The binder, an antibody Fv, covered an acidic face of a septum formation family protein from Humibacillus xanthopallidus. The heavy chain lay across exposed strands and their flanking loops, while the light chain reached a neighbouring helix. Nothing was tested at the bench: the structures and all effects on binding were model predictions.

Target sequence: MLYITVVDCSATHDAEVTLRALLTGTRKWPGDDAVDAAAEARCNAAFASYVGVPFEQSRLETDFYTTDRTGWSAGDRRLICLVYDPDNTSLTRSLRGSHL

Starting Fv: VH: QVQLVESGGGLVKPGGSLRLSCVSSGFESEHAVLSWVRQAPGGGLEWVANIYVKEGKIYYVDSVKGRFTSSRDNTKNSLFLQLNSLRAEDTGIYYCTREHSKDSNWGQGTLVTVSS VL: DVVLTQSPLSLPVILGQPASISCRSSQSLLDSNGNTYLNWFQQRPGQSPRRLIYKLSNRISGVPERFSGSGSGTDFTLEISRVEAEDVGIYYCMQSLQGLFTFGQGTKVEIK

Here is the predicted structure of the unmutated complex.
């Protein structure tokens, strides 16, 4: 099971949540590629809203956590989108609206 | 900016072993792909190993499978490559790299020479 | 395994003139969102490689606008619109779709 420790952005942190969402679909596992593509599309949109600039114009990076085949079969549809600074894993200010 | 420094290269006879180290100037993001890339004398670049930190998966080029092993020590910001059963064709400059979707950082490389 | 084949392998150029490098992949580098995981790297003499372009056509910050990438799912091109002296070096296409990344053979760019 995925475990993510969440702290206030004023505390030292290495990434920020840009979106918590549920993926859609039937009970049939869509495949790793399809889940990753759906996540990437959602997370790129969330990145732009959160940071204030599109991913392609930013020095920041994005990643995500999703369920796997086992979790999907059990009804888990969770998506967590992240933004992070590849050069700084000890952030003490939020990246929201930073336009970095 | 994150800086990478490789060490451990040297001259070794065929069949010998070396252990390469790569030290990062800061803690690596779990979202990085950490890699070893080599470059033969006068030759091109070859990815030797990819370490997907988040997924905990390691991929090796076929020519080194069973002979090379990469490992990490997060408490020391260190990546290692154990080179066993070395062959002349393993000679080259070995770089460690840190890859994200956009960002890419390379060390200066460490020379491995396998010669009789 | 994904094989990248570059052409030409040696490219003499004239300062101020355009230059073009081709890369062909043995399989599509396209994902289901339409992203193409083809990158271009530059290695100047005596230096470590650096990324110039990611996901087909996106320049890395600080890379001059004279560099541009284009192509389809298997055929790719790096263009330098006006070659400068600092552009001497070896250029590699690189795929980052999944698993172990791979490079093309490299194209050595030299001033005539």
């Amino acid at each position: 099971m995925l475990y993510i420790t969440v702290v206030d952005c004023s505390a030292t942190h290495d990434a920020e949540v840009t979106l918590r969402a549920l993926l859609t679909g039937t009970r049939k596992w869509p495949g790793d590629d399809a889940v990753d593509a759906a996540a990437e599309a959602r997370c790129n949109a969330a990145f732009a809203s959160y940071v204030g600039v599109p991913f392609e114009q930013s020095r920041l990076e994005t990643d995500f956590y999703t369920t796997d085949r086992t979790g999907w079969s059990a009804g888990d549809r969770r998506l967590i989108c992240l933004v992070y600074d590849p050069d700084n894993t000890s952030l003490t200010r939020s990246l929201r609206g930073s336009h970095l | 900016q994150v800086q990478l420094v490789e060490s451990g290269g040297g001259l070794v006879k065929p069949g010998g072993s070396l252990r390469l180290s790569c030290v990062s100037s800061g803690f690596e993001s779990e979202h990085a792909v950490l890699s070893w890339v080599r470059q033969a004398p006068g030759g091109g670049l070859e990815w030797v190993a990819n370490i997907y930190v988040k997924e905990g998966k390691i991929y090796y080029v076929d020519s080194v499978k069973g002979r090379f092993t990469s490992s990490r020590d997060n408490t020391k910001n260190s990546l290692f490559l154990q080179l066993n059963s070395l062959r002349a064709e393993d000679t080259g400059i070995y770089y460690c790299t840190r890859e994200h979707s956009k960002d890419s950082n390379w060390g200066q490389g460490t020379l491995v020479t396998v010669s009789s | 395994d994904v094989v990248l084949t570059q052409s030409p392998l040696s490219l003499p150029v004239i300062l101020g003139q355009p230059a073009s490098i081709s890369c062909r992949s043995s399989q599509s580098l396209l994902d289901s969102n339409g992203n193409t995981y083809l990158n271009w790297f530059q290695q100047r003499p005596g230096q470590s490689p650096r990324r110039l372009i990611y996901k087909l056509s996106n320049r890395i910050s600080g890379v001059p606008e004279r560099f541009s990438g284009s192509g389809s799912g298997t055929d790719f091109t790096l263009e330098i619109s006006r070659v400068e002296a600092e552009d001497v070096g070896i250029y590699y296409c690189m795929q980052s779709l999944q698993g172990l990344f791979t490079f093309g053979q490299g194209t050595k760019v030299e001033i005539k």

Numbering runs sequentially along each chain, without an antibody scheme. Binder residues are labelled heavy-chain or light-chain, and unlabelled residues are the target's. The starting Fv was the first lead.

## Mutant 1: heavy-chain Glu28Ile + His31Arg

In CDR-H1, heavy-chain Glu28 grazed Thr89, while heavy-chain His31 hydrogen-bonded to Asp63 and lay against Tyr65 and Tyr84. Predicted affinity fell. The isoleucine found no lasting partner, and the arginine formed salt bridges with Asp36 and Asp63. However, the binder shifted and heavy-chain Lys54 lost its own bridge to Asp63, so the new pairing may have come at the expense of existing contacts.

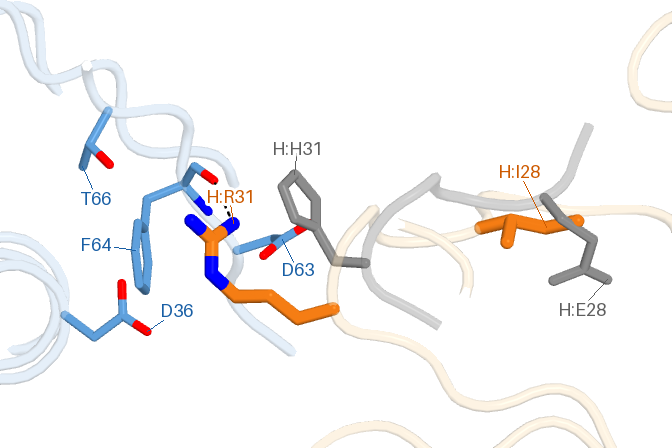
Heavy-chain Glu28Ile + His31Arg near Asp36, Asp63 and Phe64, with the old binder laid onto the new pose, old side chains gray, new ones orange and target residues blue. The close-ups each come from a single predicted structure, whose polar contacts are dashed; some don't hold up in repeat predictions, and the text doesn't count them.

## Mutant 2: heavy-chain Lys102Tyr

Heavy-chain Lys102, in CDR-H3, hydrogen-bonded to the backbone of Phe55, Ser58 and Leu60 and packed against Phe55 and Glu61. The predicted loss was large, and the mutant could not be placed reliably on the target. Lysine's ammonium group probably suited the carbonyls at this helix end in a way a bulky, neutral ring could not.

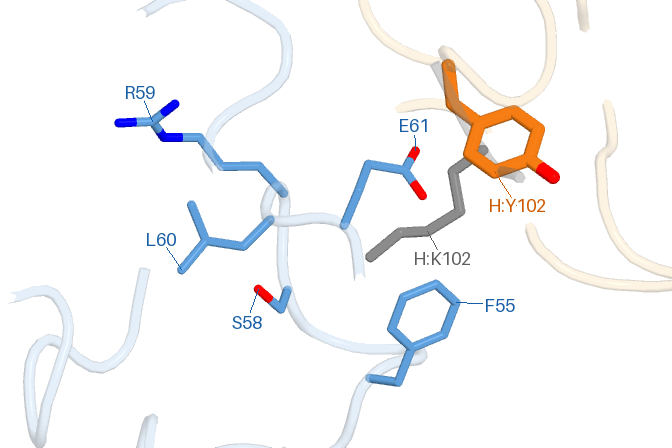
Heavy-chain Lys102Tyr laid onto the earlier pose, beside Phe55, Ser58, Leu60 and Glu61.

## Mutant 3: heavy-chain His100Arg

Heavy-chain His100, also in CDR-H3, nestled among Glu61, Tyr84 and Pro86, hydrogen-bonding to Tyr84. Predicted affinity was essentially unchanged, and the current lead stayed. In a shifted pose, arginine reached Asp63 and the Thr62 backbone but left Tyr84 and Pro86, apparently an even trade.

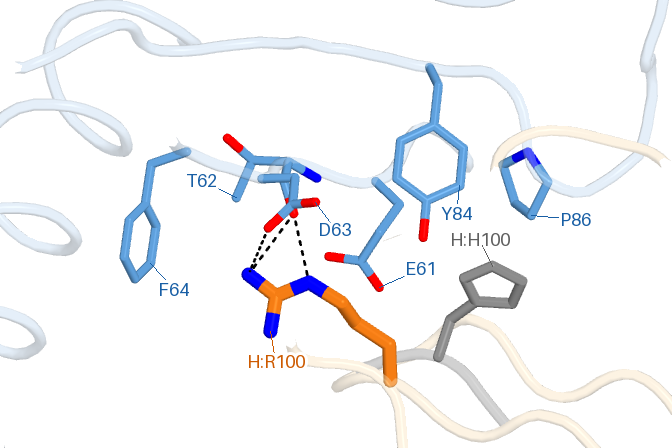
Heavy-chain His100Arg with Glu61, Thr62, Asp63, Tyr84 and Pro86.

## Mutant 4: light-chain Asn58Leu

Light-chain Asn58, in CDR-L2, only brushed Glu56. The modelled interface was about as good as before, and the mutation was not kept. Leucine packed against Glu56, but a nonpolar contact with a charged residue at the rim probably offered little.

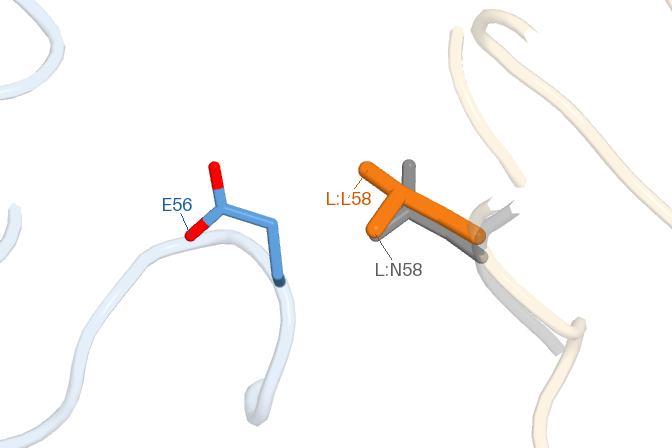
Light-chain Asn58Leu beside Glu56.

## Mutant 5: heavy-chain Arg98Tyr + Asp103Arg

At the base of CDR-H3, heavy-chain Arg98 bound the Pro86 backbone and paired with Asp87. Heavy-chain Asp103 held Glu61 through its backbone and touched Pro86, its charge close to Asp87. There was no clear predicted gain or loss, and neither mutation was retained. The tyrosine made no stable contact, while the new arginine hydrogen-bonded to Tyr84 in a shifted pose. Relief of charge repulsion may have offset the lost salt bridge.

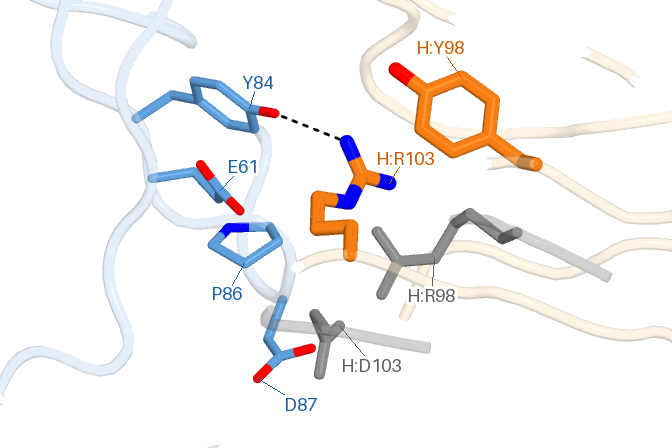
Heavy-chain Arg98Tyr + Asp103Arg with Glu61, Tyr84, Pro86 and Asp87.

## Mutant 6: heavy-chain Asp103Thr + light-chain Asn33Tyr

Heavy-chain Asp103 sat by Glu61, Pro86 and Asp87, and light-chain Asn33, in CDR-L1, hydrogen-bonded to Glu40 and the Ala37 backbone. This mutant was predicted to bind more tightly and became the current lead. Threonine kept the backbone bond to Glu61, added one from its hydroxyl and removed the like charge near Asp87. Tyrosine packed against Ala37 and Glu40 without hydrogen bonds. The threonine's chemistry offered the readier explanation, though neither mutation was isolated.

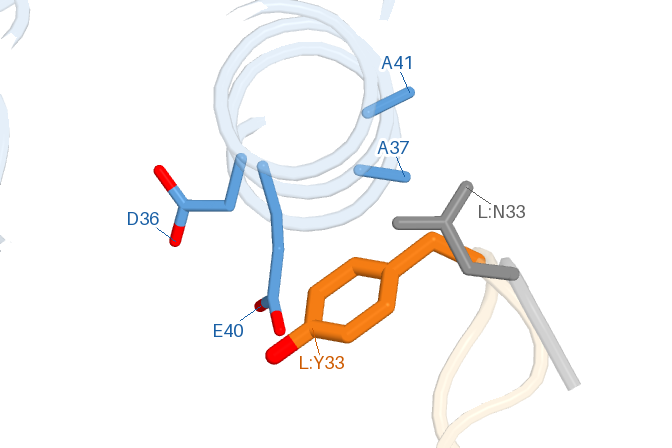
Light-chain Asn33Tyr against Asp36, Ala37, Glu40 and Ala41.

## Mutant 7: light-chain Asn35Arg

Light-chain Asn35, further along CDR-L1, hydrogen-bonded to Glu40. With arginine there, the modelled interface deteriorated. A salt bridge to Glu40 did form, but the binder moved, breaking the bonds from heavy-chain Glu30 to Tyr65 and heavy-chain Arg98 to Pro86. Accommodating the longer side chain seemed to disturb the heavy chain's seating.

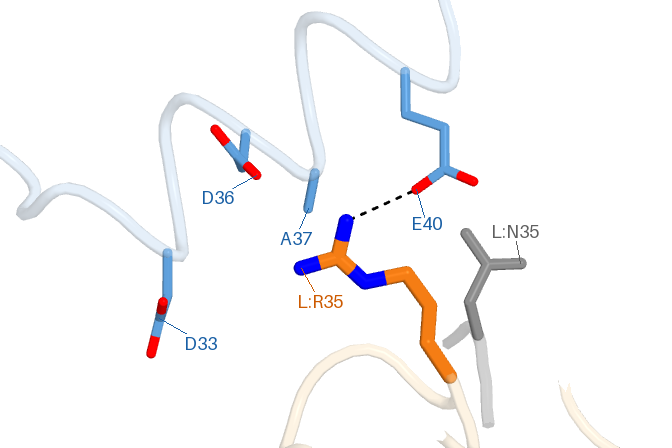
Light-chain Asn35Arg near Asp33, Asp36, Ala37 and Glu40.

## Mutant 8: heavy-chain Arg98Pro + light-chain Tyr33Lys

In the current lead, heavy-chain Arg98 engaged Pro86 and Asp87, and light-chain Tyr33 rested on Ala37 and Glu40. The mutant was expected to be a much weaker binder, and no dependable pose emerged. Since tyrosine had been tolerated at heavy-chain 98 in mutant 5, proline may have distorted the base of CDR-H3, although the lysine could also have contributed.

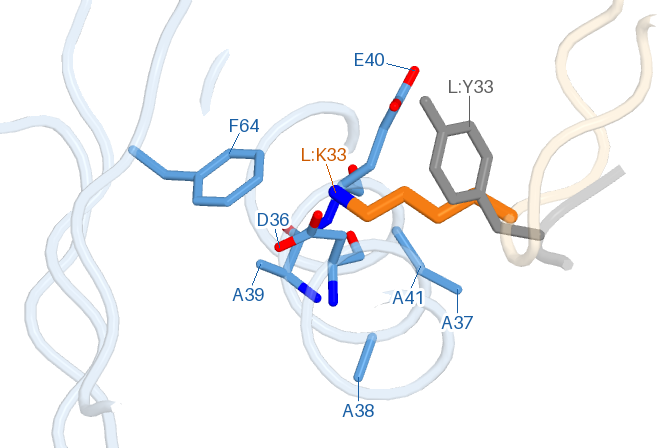
Light-chain Tyr33Lys laid onto the earlier pose, near Asp36, Ala37 and Glu40.

## Mutant 9: heavy-chain Asn105Leu + light-chain Tyr33Asn

Heavy-chain Asn105, at the end of CDR-H3, skimmed Asp87, while light-chain Tyr33, here returned to its starting residue, covered Ala37 and Glu40. Predicted affinity rose, making this the current lead. Leucine scarcely reached Pro86, and asparagine packed against Ala37, so local contacts explained little. The gain may have come from a shift that settled heavy-chain Phe27 onto Ala15, Asp63 and Tyr84, though similar contacts had brought no benefit in mutant 3.

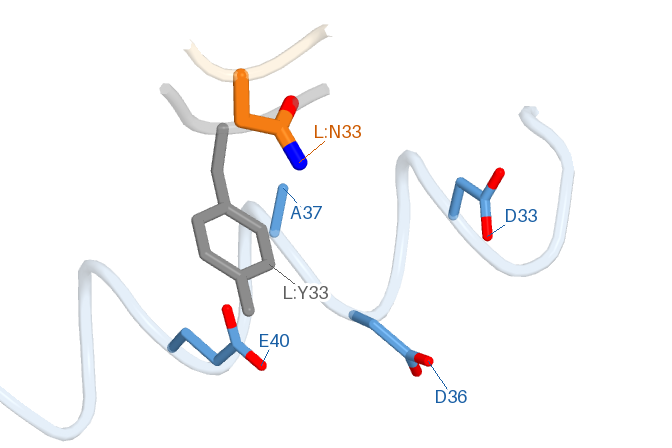
Light-chain Tyr33Asn near Asp33, Asp36, Ala37 and Glu40.

## Mutant 10: heavy-chain Gly26Ser + Ser29Tyr

In CDR-H1, heavy-chain Gly26 lay just within reach of Thr89, and heavy-chain Ser29 hydrogen-bonded to Asp63. Predicted affinity fell sharply. The new serine remained marginal, while tyrosine packed against Tyr84 without the side-chain bond to Asp63. Heavy-chain Phe27 also came away from Ala15 and Asp63, suggesting that the added ring crowded the loop, though the mutations were not separated.

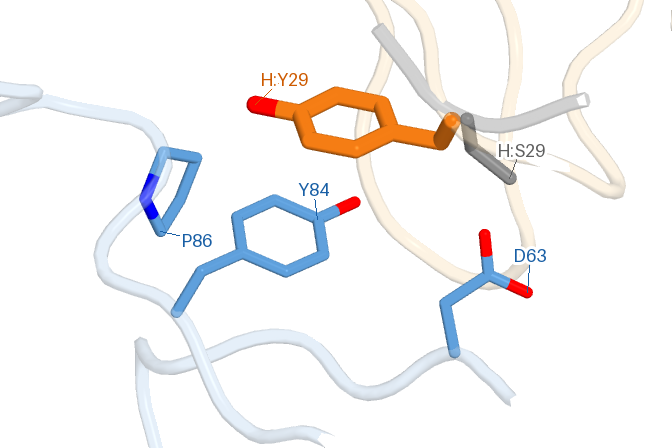
Heavy-chain Ser29Tyr with Asp63, Tyr84 and Pro86.

## Mutant 11: heavy-chain Phe27Tyr + His100Gly

Heavy-chain Phe27 lay on Ala15, Asp63 and Tyr84, and heavy-chain His100 packed among Glu61, Asp63 and Tyr84, bonding to the last. The modelled interface deteriorated badly. Tyrosine gained hydrogen bonds to Asp63 and Tyr65, but glycine hardly met Glu61. Emptying a central site that arginine had filled adequately was the likelier cause, although the tyrosine was never tried alone.

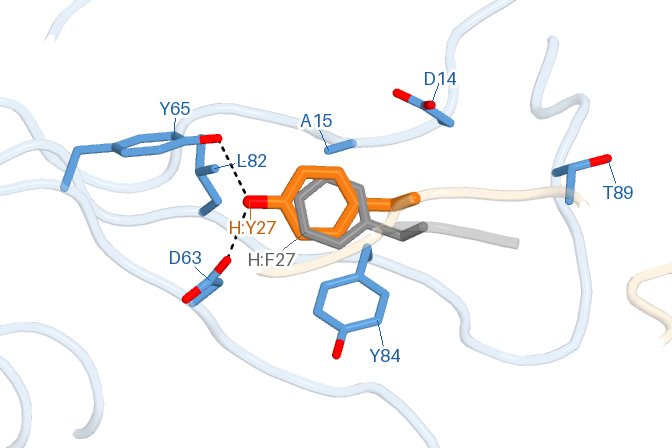
Heavy-chain Phe27Tyr among Asp14, Ala15, Asp63, Tyr65, Leu82 and Tyr84.

## Mutant 12: heavy-chain Gly26Thr

Heavy-chain Gly26 made only a glancing contact with Thr89. Threonine brought a predicted gain and was carried into the current lead. It hydrogen-bonded to the Pro86 backbone, while heavy-chain Arg98 gained a bond to Tyr84 and heavy-chain Gln3 replaced heavy-chain Val2 against Asp87. Serine had not made this bond in mutant 10, perhaps because it lacked threonine's orienting branch or because the accompanying tyrosine interfered.

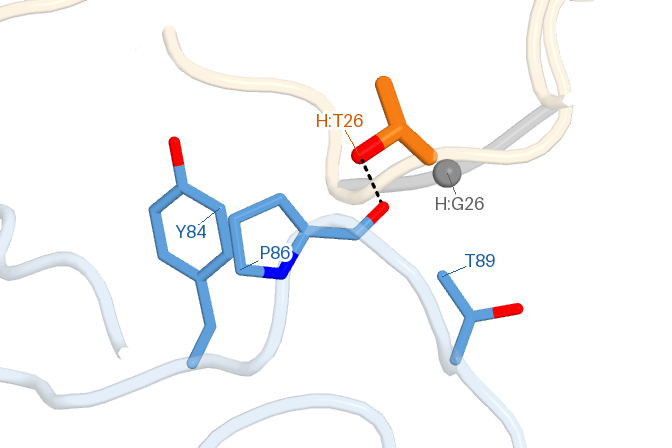
Heavy-chain Gly26Thr near Tyr84, Pro86 and Thr89.

## Mutant 13: heavy-chain His31Arg + Thr103His

Heavy-chain His31 bonded to Asp63 and touched Phe64, while heavy-chain Thr103 bonded to Glu61 and touched Pro86. Predicted affinity held roughly level, so the current lead stood. Arginine again bridged Asp36 and Asp63, and the new histidine preserved the Glu61 bonds while reaching the Arg59 backbone. Either the extra contacts were worth little or the mutations offset each other.

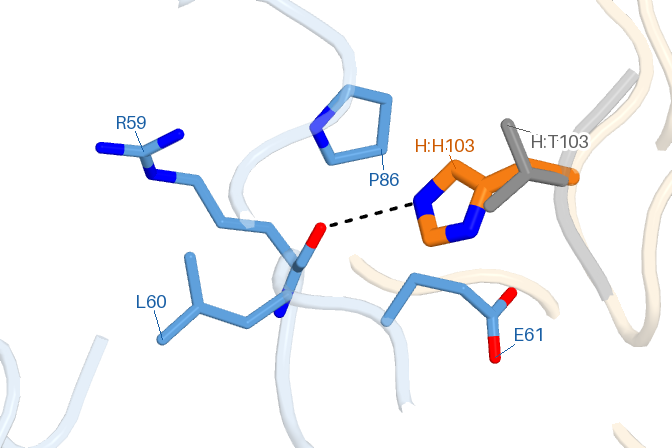
Heavy-chain Thr103His with Arg59, Leu60, Glu61 and Pro86.

## Mutant 14: heavy-chain Lys102Ser

Heavy-chain Lys102 still bound the backbone of Phe55, Ser58 and Leu60. The mutant was predicted to bind far more weakly. Serine touched Phe55 and hydrogen-bonded to Glu61, but lost the bonds at the helix end. With both a large and a small replacement faring badly, lysine's reach and charge appeared to be what mattered.

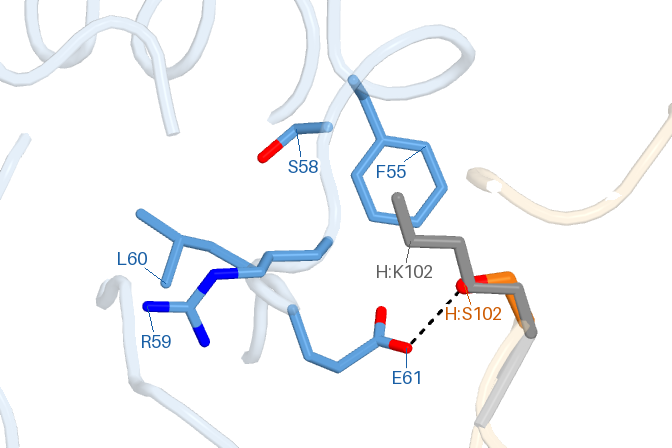
Heavy-chain Lys102Ser beside Phe55, Ser58, Leu60 and Glu61.

## Mutant 15: heavy-chain Thr103Val + light-chain Tyr54Phe

Heavy-chain Thr103 held Glu61 through both backbone and hydroxyl, and light-chain Tyr54, a framework residue, lightly touched Phe55 and Glu56. The result was a predicted loss. Phenylalanine packed against Glu56, and valine against Glu61 and Pro86, but the hydrogen bonds from heavy-chain 103 to Glu61 vanished. Every other residue tried there had kept at least the backbone bond, which pointed to the valine without clearing the phenylalanine.

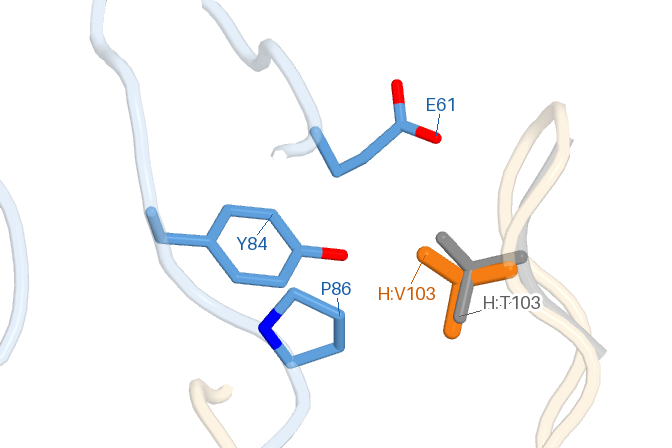
Heavy-chain Thr103Val with Glu61, Tyr84 and Pro86.

## The resulting design and its target

The best design was mutant 12, carrying heavy-chain Gly26Thr + Asp103Thr + Asn105Leu with the original light chain. It had a confidently modelled interface and was expected to be a much stronger binder than the starting Fv.

Final Fv: VH: QVQLVESGGGLVKPGGSLRLSCVSSTFESEHAVLSWVRQAPGGGLEWVANIYVKEGKIYYVDSVKGRFTSSRDNTKNSLFLQLNSLRAEDTGIYYCTREHSKTSLWGQGTLVTVSS VL: DVVLTQSPLSLPVILGQPASISCRSSQSLLDSNGNTYLNWFQQRPGQSPRRLIYKLSNRISGVPERFSGSGSGTDFTLEISRVEAEDVGIYYCMQSLQGLFTFGQGTKVEIK

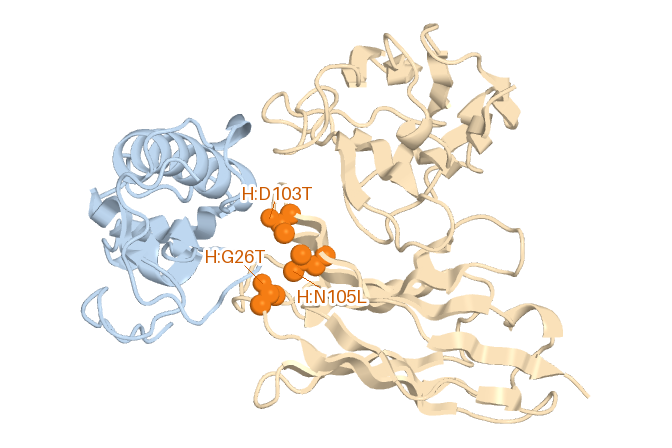
The whole final complex, with the target pale blue, the binder pale orange and side chains that differ from the start as orange spheres.

The predictions favored an interface carried by the heavy chain. The clearest requirement was lysine at heavy-chain 102, reaching the backbone of Phe55, Ser58 and Leu60. Beside it, they favored a neutral hydrogen-bonding residue at heavy-chain 103 for Glu61, and a substantial polar side chain at heavy-chain 100 near Asp63. In CDR-H1, the best arrangement had threonine at heavy-chain 26 bonding to Pro86, an aromatic ring at heavy-chain 27 over Ala15 and Tyr84, and compact donors at heavy-chain 29 and 31 facing Asp63. The light chain made lighter contacts, with asparagine sufficient at light-chain 33.

The predictions argued against replacing heavy-chain Lys102 or putting arginine at light-chain 35. Less certainly, because these came in paired mutations, they disfavored bulk at heavy-chain 29, proline at heavy-chain 98, glycine at heavy-chain 100 and valine at heavy-chain 103. Acidic as this surface was, no mutant that introduced an arginine gave a predicted gain, and the models favored well-placed hydrogen bonds over added positive charge.